User: The target is a HigA family addiction module antidote protein from bacteria: MTQDKRTEVISHPGEILKEEFLDELDVSISQLAGAIDVTRARVNEIVRGKRGITADTALRFGLFFKTSPEFWMNLQRQYDLVLAASKLVDILPTLRHIDEIRVR
The starting design is a 90-residue minibinder: MLTAAERQKRIYKRYIEKAKKRVEGDEELLKELEEYNKKFEEAVDNKNFDEAIEIAKESFELVFPSEDVDFSGIIDLLIEVRNQYLKELQ

The predicted pose of the binder on its target:
Amino acid sequence: MTQDKRTEVISHPGEILKEEFLDELDVSISQLAGAIDVTRARVNEIVRGKRGITADTALRFGLFFKTSPEFWMNLQRQYDLVLAASKLVDILPTLRHIDEIRVR
Amino acid sequence: MLTAAERQKRIYKRYIEKAKKRVEGDEELLKELEEYNKKFEEAVDNKNFDEAIEIAKESFELVFPSEDVDFSGIIDLLIEVRNQYLKELQ
Repeated sequence: MTQDKRTEVISHPGEILKEEFLDELDVSISQLAGAIDVTRARVNEIVRGKRGITADTALRFGLFFKTSPEFWMNLQRQYDLVLAASKLVDILPTLRHIDEIRVR
Repeated sequence: MLTAAERQKRIYKRYIEKAKKRVEGDEELLKELEEYNKKFEEAVDNKNFDEAIEIAKESFELVFPSEDVDFSGIIDLLIEVRNQYLKELQ
């Protein structure tokens, strides 16, 4: 239940890029790609949620948008954890803690 | 181009609408979320962005009371917008 609530609230970092940066600042995908020396396709895939933000991309976005690169990495980290937890909802409760494998 | 207050409201509105949908059927929680939204909007209209960020943290804890981390990214985004606003004042 908690995992389902998180997946309904979480945004892919590309949605944040599109809505809160590109649209807000009137910057096109082509302009961003050219400015940070990556392909238009790479930026478009991030915007569409098909590609994650790597550390390399986070540094380039941080420079261009004058954010910290950590801002972008944190968005990606949060998204990855929520998505993975959603997929592991039935498995995680069956896994053992370190103290469950200790010998007396 | 949106002001810092308008950006903060748009960011928070995206979160609050998803949160309301998540807790559909809990009339008291929905009422509390509406009250948080009103307080948030008032804070940003008065340019009290630090207060607005604290209000957002409290509303996050309301929906996800056992979570220590903002997995929605809302708090980090609000902070970044405030930071960009503060840089523009320099």
How does it sit?

Expert: Every structure and outcome here is a computed prediction, untested by experiment. The binder's first helix sets Arg7, Arg10 and Arg14 against an acidic patch formed by target Glu15, Glu19, Glu20 and Glu24. From helix 4, binder Leu77 nestles among target Ile16, Glu20, Phe21 and Phe71. The loop before that helix reaches target Arg6, Val9, Gln78 and Val82.

User: Take that as the working design. In the first round, is the p.Arg22Ser/p.Phe71His variant predicted to bind less well?

Expert: Yes, weaker binding is predicted. Binder Arg22 in helix 1 rests against target Lys5, and the binder's loop Phe71 against target Arg6 and Val82. Smaller replacements may cover these less well, but the variant cannot be placed reliably.

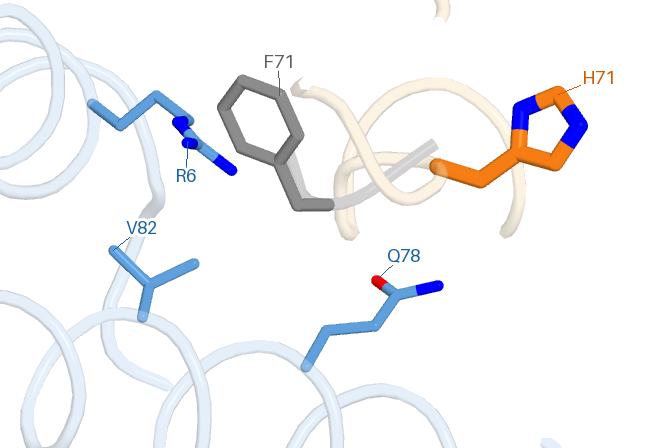
The p.Phe71His site, with the old side chain gray, the new one orange, and target Arg6, Gln78 and Val82 blue. Dashes in these pictures mark polar contacts in a single prediction; the text counts only contacts that most of the models share.

User: Categorise p.Arg10Ala/p.Ile11Arg by its predicted effect: affinity-enhancing, affinity-reducing or affinity-neutral.

Expert: Strongly affinity-reducing, by prediction. Alanine cannot keep binder Arg10's salt bridges to target Glu20 and Glu24. An arginine next door, where Ile11 only grazes target Glu20, apparently does not compensate, though the new pose is uncertain.

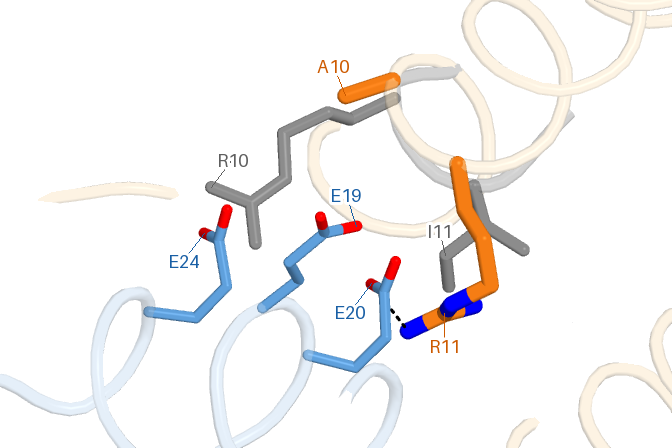
Mutations p.Arg10Ala/p.Ile11Arg with target Glu19, Glu20 and Glu24.

User: Would p.Met1Gln/p.Phe64Leu/p.Gln84Met make the binder better?

Expert: Probably not; it looks worse. Binder Met1 and Gln84 are peripheral, whereas loop Phe64 lies against target Arg6 and Val9. Losing the ring may matter, but no dependable pose shows what leucine does.

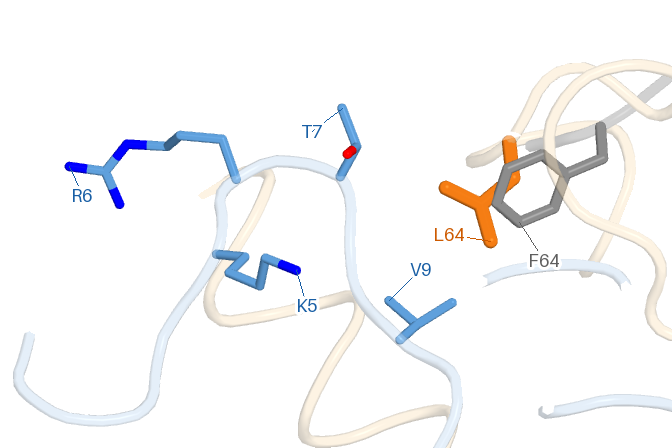
Mutation p.Phe64Leu with target Lys5, Arg6, Thr7 and Val9.

User: Does p.Arg22Glu/p.Phe64Tyr/p.Leu77Gln help or hurt?

Expert: It is predicted to hurt, and the pose is unresolved. Glutamine puts a polar amide where binder Leu77 meets largely hydrophobic target residues. That is a plausible cost, though inseparable from the charge reversal at 22 and the added hydroxyl at 64.

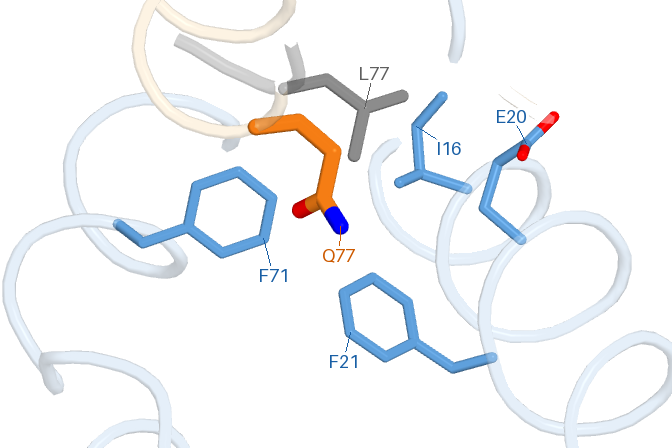
Mutation p.Leu77Gln laid onto the earlier pose, with target Ile16, Glu20, Phe21 and Phe71.

User: Does p.Phe64Asn/p.Asp70Met/p.Asp76Asn improve complementarity?

Expert: No, predicted binding worsens. Binder Phe64 loses its ring, and Asp76, which leans on target Phe71, loses its charge. Binder Asp70 has a backbone hydrogen bond with target Gln78 that methionine could in principle retain. Without a trustworthy pose, the cause stays open.

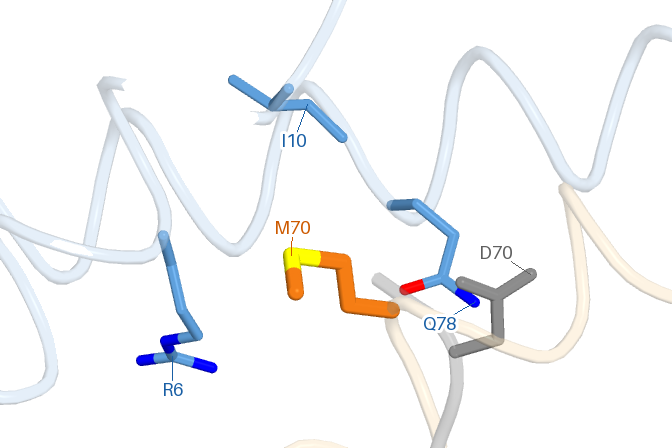
Mutation p.Asp70Met laid onto the earlier pose, with target Arg6, Ile10 and Gln78.

User: What would you expect from p.Leu77Lys/p.Gln84Trp?

Expert: Much weaker binding is expected, with no settled pose. Lysine would bring a charge into binder Leu77's greasy site, where shedding water is probably costly. Tryptophan also adds bulk at the edge, near target Phe65 and Lys66.

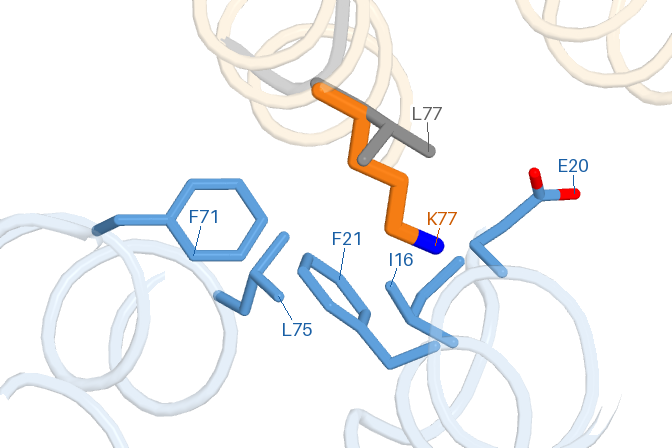
Mutation p.Leu77Lys laid onto the earlier pose, with target Ile16, Glu20, Phe21, Phe71 and Leu75.

User: Would the p.Arg14Phe/p.Glu80Trp variant be expected to bind less well?

Expert: Yes, far weaker binding is predicted. Phenylalanine cannot reproduce binder Arg14's salt bridges to target Glu15, Glu19 and Glu20. In helix 4, tryptophan may crowd the spot where Glu80 meets target Phe71, although the variant's placement is unclear.

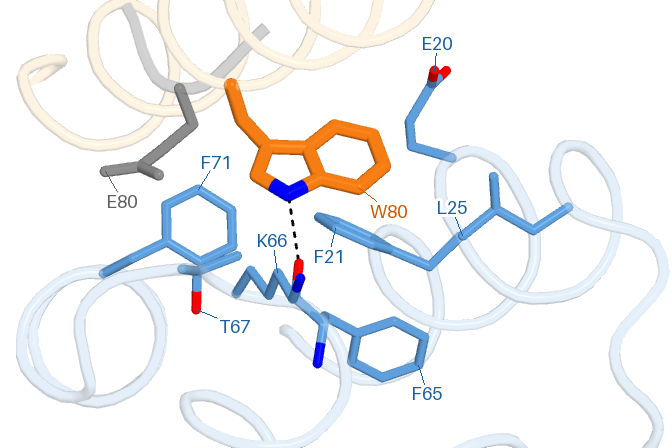
Mutation p.Glu80Trp with nearby target residues, including Phe21, Phe65 and Phe71.

User: How would you categorise p.Tyr15Glu/p.Lys47Glu?

Expert: Strongly affinity-enhancing, by prediction. In helix 1, Tyr15's contact with target Val9 gives way to a hydrogen bond from the new glutamate to target Ser11. Binder loop position 47 has no lasting target contact either way, so 15 is the likelier contributor, though it is not isolated.

Elsewhere, binder Arg7 gains a salt bridge to target Glu20, and binder Val69 and Asp70 settle against target Val82 and Arg77, respectively. Losses include binder Arg22's contact with target Lys5 and binder Phe64's with target Val9. Both mutations enter the working design.

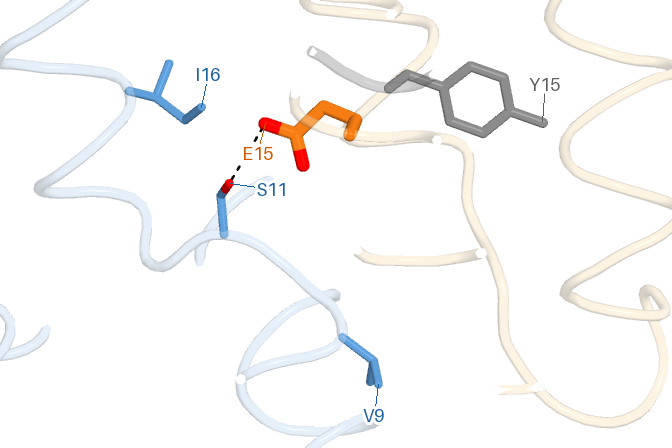
Mutation p.Tyr15Glu with target Val9, Ser11 and Ile16.

User: Would p.Arg7Tyr/p.Asp70Gln/p.Gln84His make this design better?

Expert: Probably not; it looks much worse. Binder Arg7 pairs with target Glu20 and Glu24, and binder Asp70 with target Arg77, while Gln84 has no stable partner. No reliable pose emerges, but removing complementary charges at both sites could explain the drop.

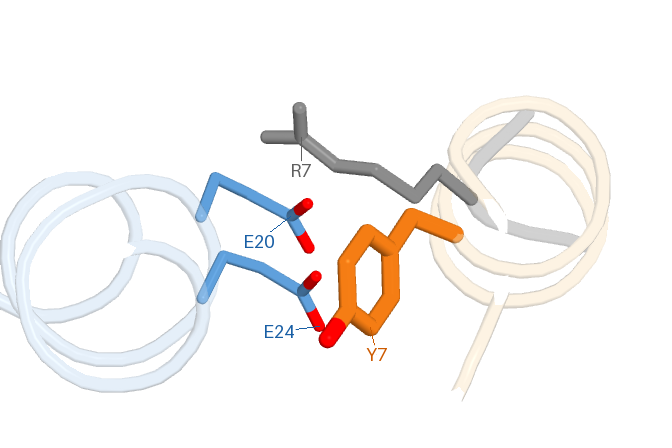
Mutation p.Arg7Tyr laid onto the earlier pose, with target Glu20 and Glu24.

User: Does p.Ile11Tyr/p.Ala19Met help or hurt?

Expert: It is predicted to hurt badly. Binder Ile11 now rests on target Glu20, and binder Ala19 skims target Val9. Larger side chains might push helix 1 away, though the new geometry is too uncertain to tell.

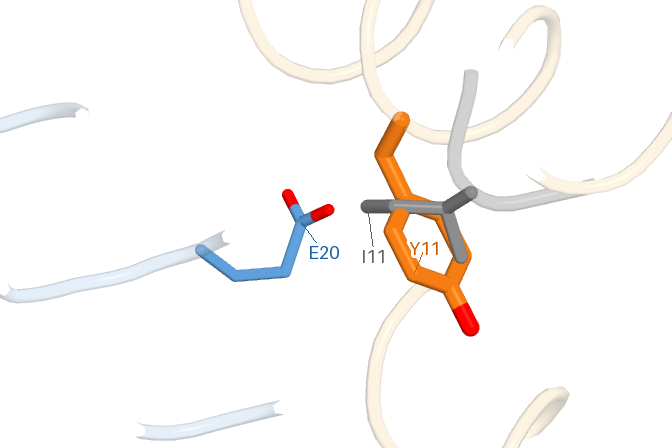
Mutation p.Ile11Tyr with target Glu20.

User: Does p.Met1Gln/p.Leu2Val improve the fit at the interface?

Expert: No, modelled binding worsens sharply. At the binder's N-terminus, Leu2 lies against target Glu24, which the shorter valine hardly reaches. Position 1 merely trades a glancing contact with target Glu24 for one with Leu25. Binder Arg7 also loses its salt bridges to target Glu20 and Glu24, despite gaining contact with Phe21. The terminus may therefore help position that arginine.

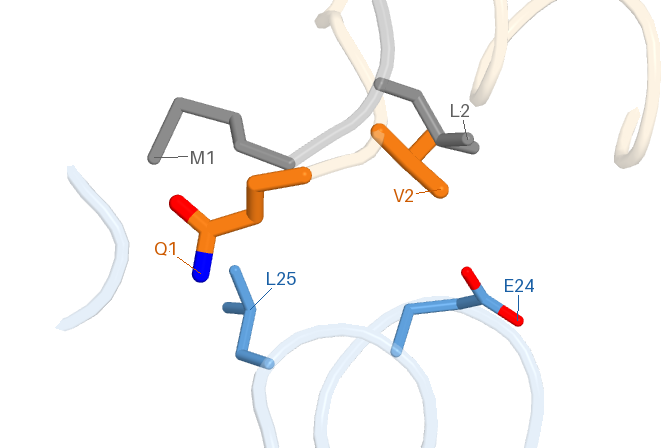
Mutations p.Met1Gln/p.Leu2Val, with the old binder laid onto the new pose beside target Glu24 and Leu25.

User: What would you expect if p.Arg14Met/p.Lys21Tyr were applied?

Expert: Much weaker binding is expected. Methionine touches target Glu15 but forfeits binder Arg14's salt bridges to target Glu19 and Glu20. Further along helix 1, tyrosine drops Lys21's contact with target Thr7, and binder Arg7 also loses its bridge to target Glu24. As with phenylalanine, a neutral residue at 14 seems ill suited to this acidic patch.

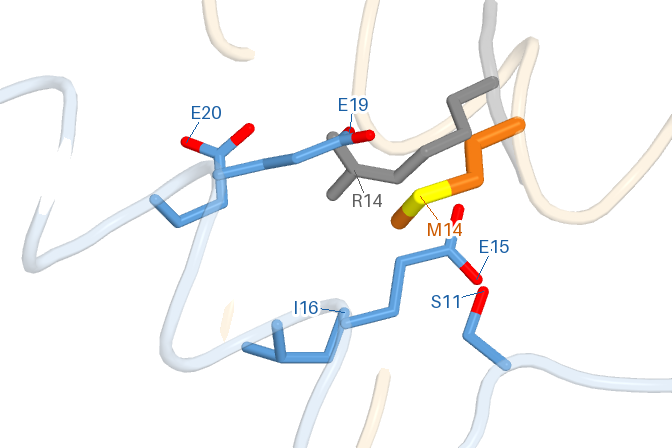
Mutation p.Arg14Met with target Ser11, Glu15, Ile16, Glu19 and Glu20.

User: Is the p.Met1Ser/p.Asp70Asn variant predicted to bind less well than the working design?

Expert: Yes, far weaker binding is predicted. Binder Met1 only brushes target Glu24, whereas binder Asp70 forms a salt bridge with target Arg77. Asparagine keeps the size without the charge, which suggests the charge matters. However, the pose is undetermined, and a role for position 1 cannot be excluded.

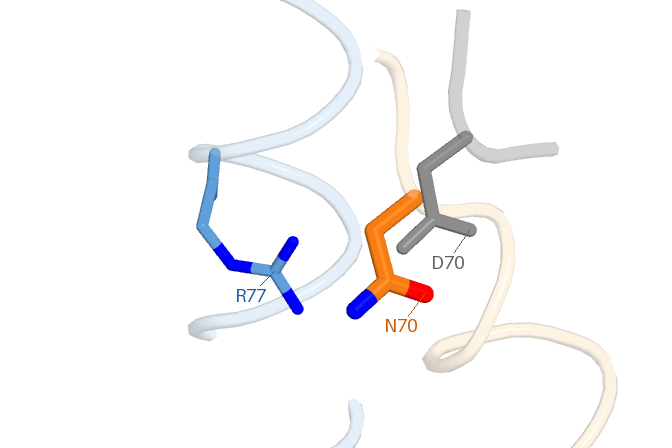
Mutation p.Asp70Asn with target Arg77.

User: Categorise p.Ile11Lys/p.Ser72Leu by its predicted effect on affinity.

Expert: Strongly affinity-reducing, as computed. Binder Ser72 in helix 4 hydrogen-bonds to target Asn74 and Arg77, which a leucine side chain cannot do. Lysine at 11 might seem attractive beside target Glu20, yet like arginine and tyrosine it comes in a poorer variant. With no credible pose, the effects cannot be separated.

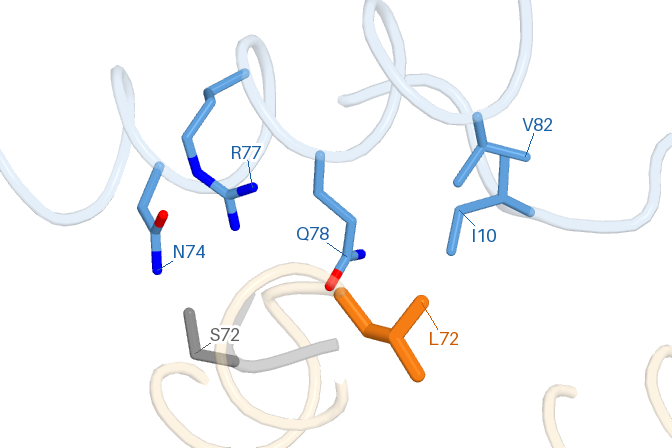
Mutation p.Ser72Leu laid onto the earlier pose, with target Ile10, Asn74, Arg77, Gln78 and Val82.

User: Would p.Arg10Lys/p.Glu15His/p.Phe71Leu make the binder better?

Expert: Probably not; it looks far worse. Lysine keeps Arg10's salt bridge to target Glu24 but loses the one to Glu20 and the hydrogen bond to Glu19's backbone, perhaps because it lacks arginine's broad, branched tip. Histidine gives up the hydrogen bond to target Ser11. Leucine, like the phenylalanine it replaces, scarcely meets target Gln78. The whole binder shifts, and its Arg7 loses its salt bridges too.

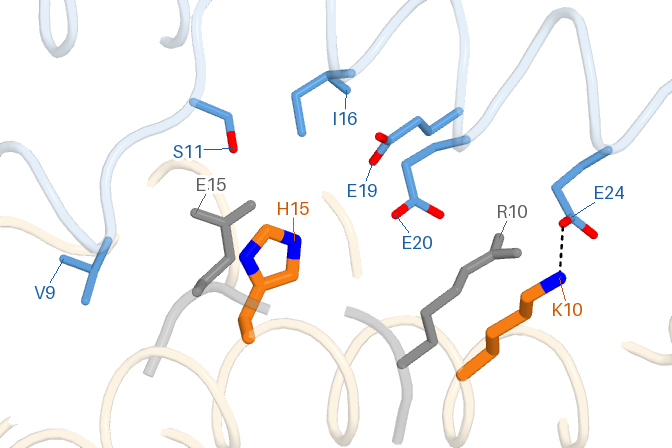
Mutations p.Arg10Lys/p.Glu15His with target Val9, Ser11, Ile16, Glu19, Glu20 and Glu24.

User: Does p.Gln8Phe/p.Val23Asn/p.Phe71Tyr help or hurt?

Expert: It is predicted to help. Where binder Phe71 only grazes target Gln78, tyrosine lies against target Ile10 and Val82, nonpolar partners that suit its ring. Helix 1 positions 8 and 23 make no persistent target contact before or after, so Tyr71 is the most direct explanation, though indirect effects remain possible.

New hydrogen bonds link binder Leu2 to target Glu24, binder Arg14 to target Ser11, and binder Arg22 to the backbone of target Val9. Binder Arg7's salt bridge to target Glu24 is among the losses. All three mutations join the working design.

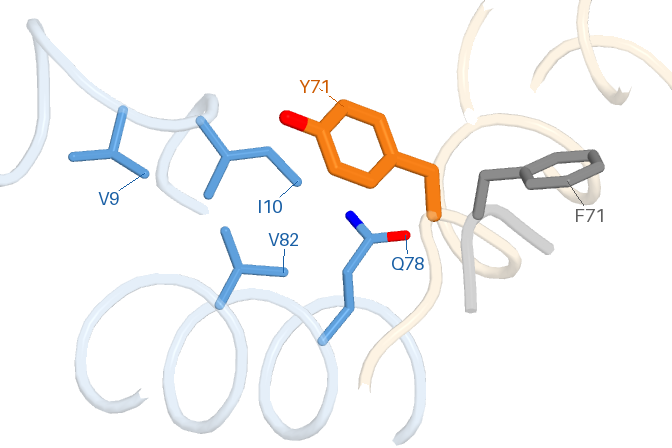
Mutation p.Phe71Tyr with target Val9, Ile10, Gln78 and Val82.

User: Does p.Arg7Thr/p.Pro65Trp/p.Gly73Lys improve complementarity?

Expert: No, predicted binding worsens greatly. Threonine cannot supply binder Arg7's salt bridge to target Glu20. The binder's loop Pro65 fits against target Val82, Ala85 and Ser86, while its Gly73 in helix 4 makes a backbone hydrogen bond with target Gln78. Bulky replacements may obstruct these close approaches, but their arrangement is unresolved.

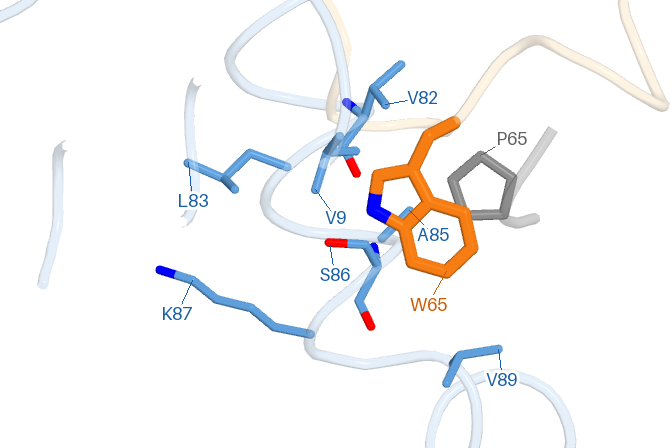
Mutation p.Pro65Trp laid onto the earlier pose, with target residues including Val82, Ala85 and Ser86.

User: What would you expect from a round with p.Arg22Gln/p.Tyr36Leu/p.Glu61Asp?

Expert: Weaker binding is expected. Glutamine still touches target Val9 but lacks Arg22's hydrogen bond to its backbone, possibly for want of reach. Binder positions 36 and 61, in helices 2 and 3, have no regular target partner in either form. Binder Pro65 also loses contact with target Ala85 and Ser86, which the local changes do not readily explain.

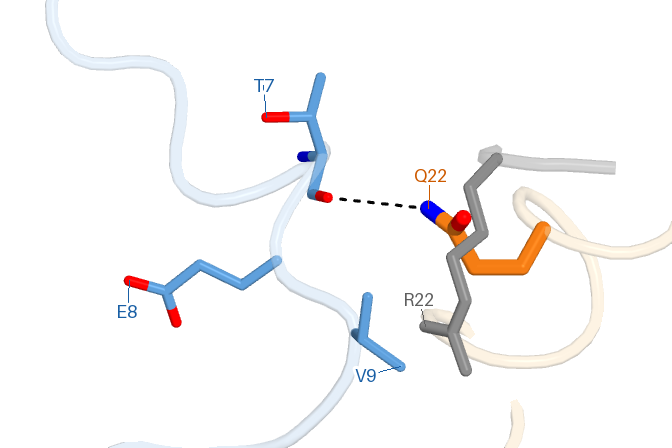
Mutation p.Arg22Gln with target Thr7, Glu8 and Val9.

User: Which design comes out best overall?

Expert: The working design carrying p.Gln8Phe/p.Tyr15Glu/p.Val23Asn/p.Lys47Glu/p.Phe71Tyr. It is predicted to bind far better than the start, and its interface is modelled with confidence.
Its sequence is: MLTAAERFKRIYKREIEKAKKRNEGDEELLKELEEYNKKFEEAVDNENFDEAIEIAKESFELVFPSEDVDYSGIIDLLIEVRNQYLKELQ

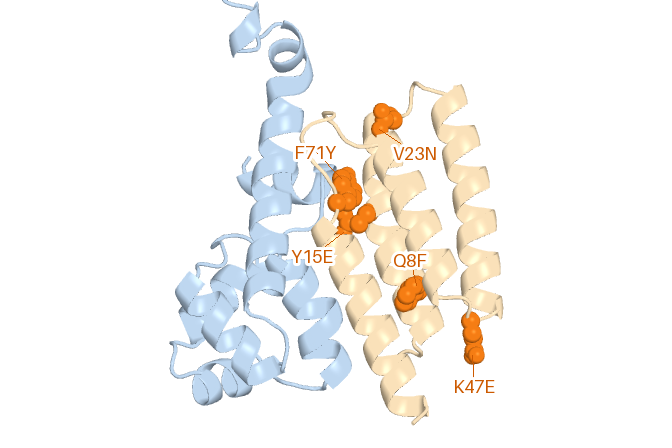
The whole final complex, with the target pale blue, the binder pale orange and side chains that differ from the start as orange spheres.

User: What does this target want from a binder?

Expert: The predictions favor arginines at binder positions 7, 10 and 14, facing target Glu19, Glu20 and Glu24, with Leu2 and Ile11 giving nonpolar support. Further along helix 1, they favor hydrogen bonding: binder Glu15 and Lys18 to target Ser11, and binder Arg22 to the backbone of target Val9.

In the binder's loop, they favor Pro65, Val69 and Tyr71 over the hydrophobic surface around target Val82, and a negative Asp70 opposite target Arg77. In helix 4, they favor small Ser72 and Gly73 close to target Gln78, and hydrophobic Leu77 against target Ile16, Phe21 and Phe71.

Because every round combines mutations, these individual preferences are inferences. Taken together, the predictions argue against shortening or neutralising the interface arginines, trimming Leu2, removing Asp70's charge, putting polar residues at 77, or adding bulk at 11, 65, 72 and 73.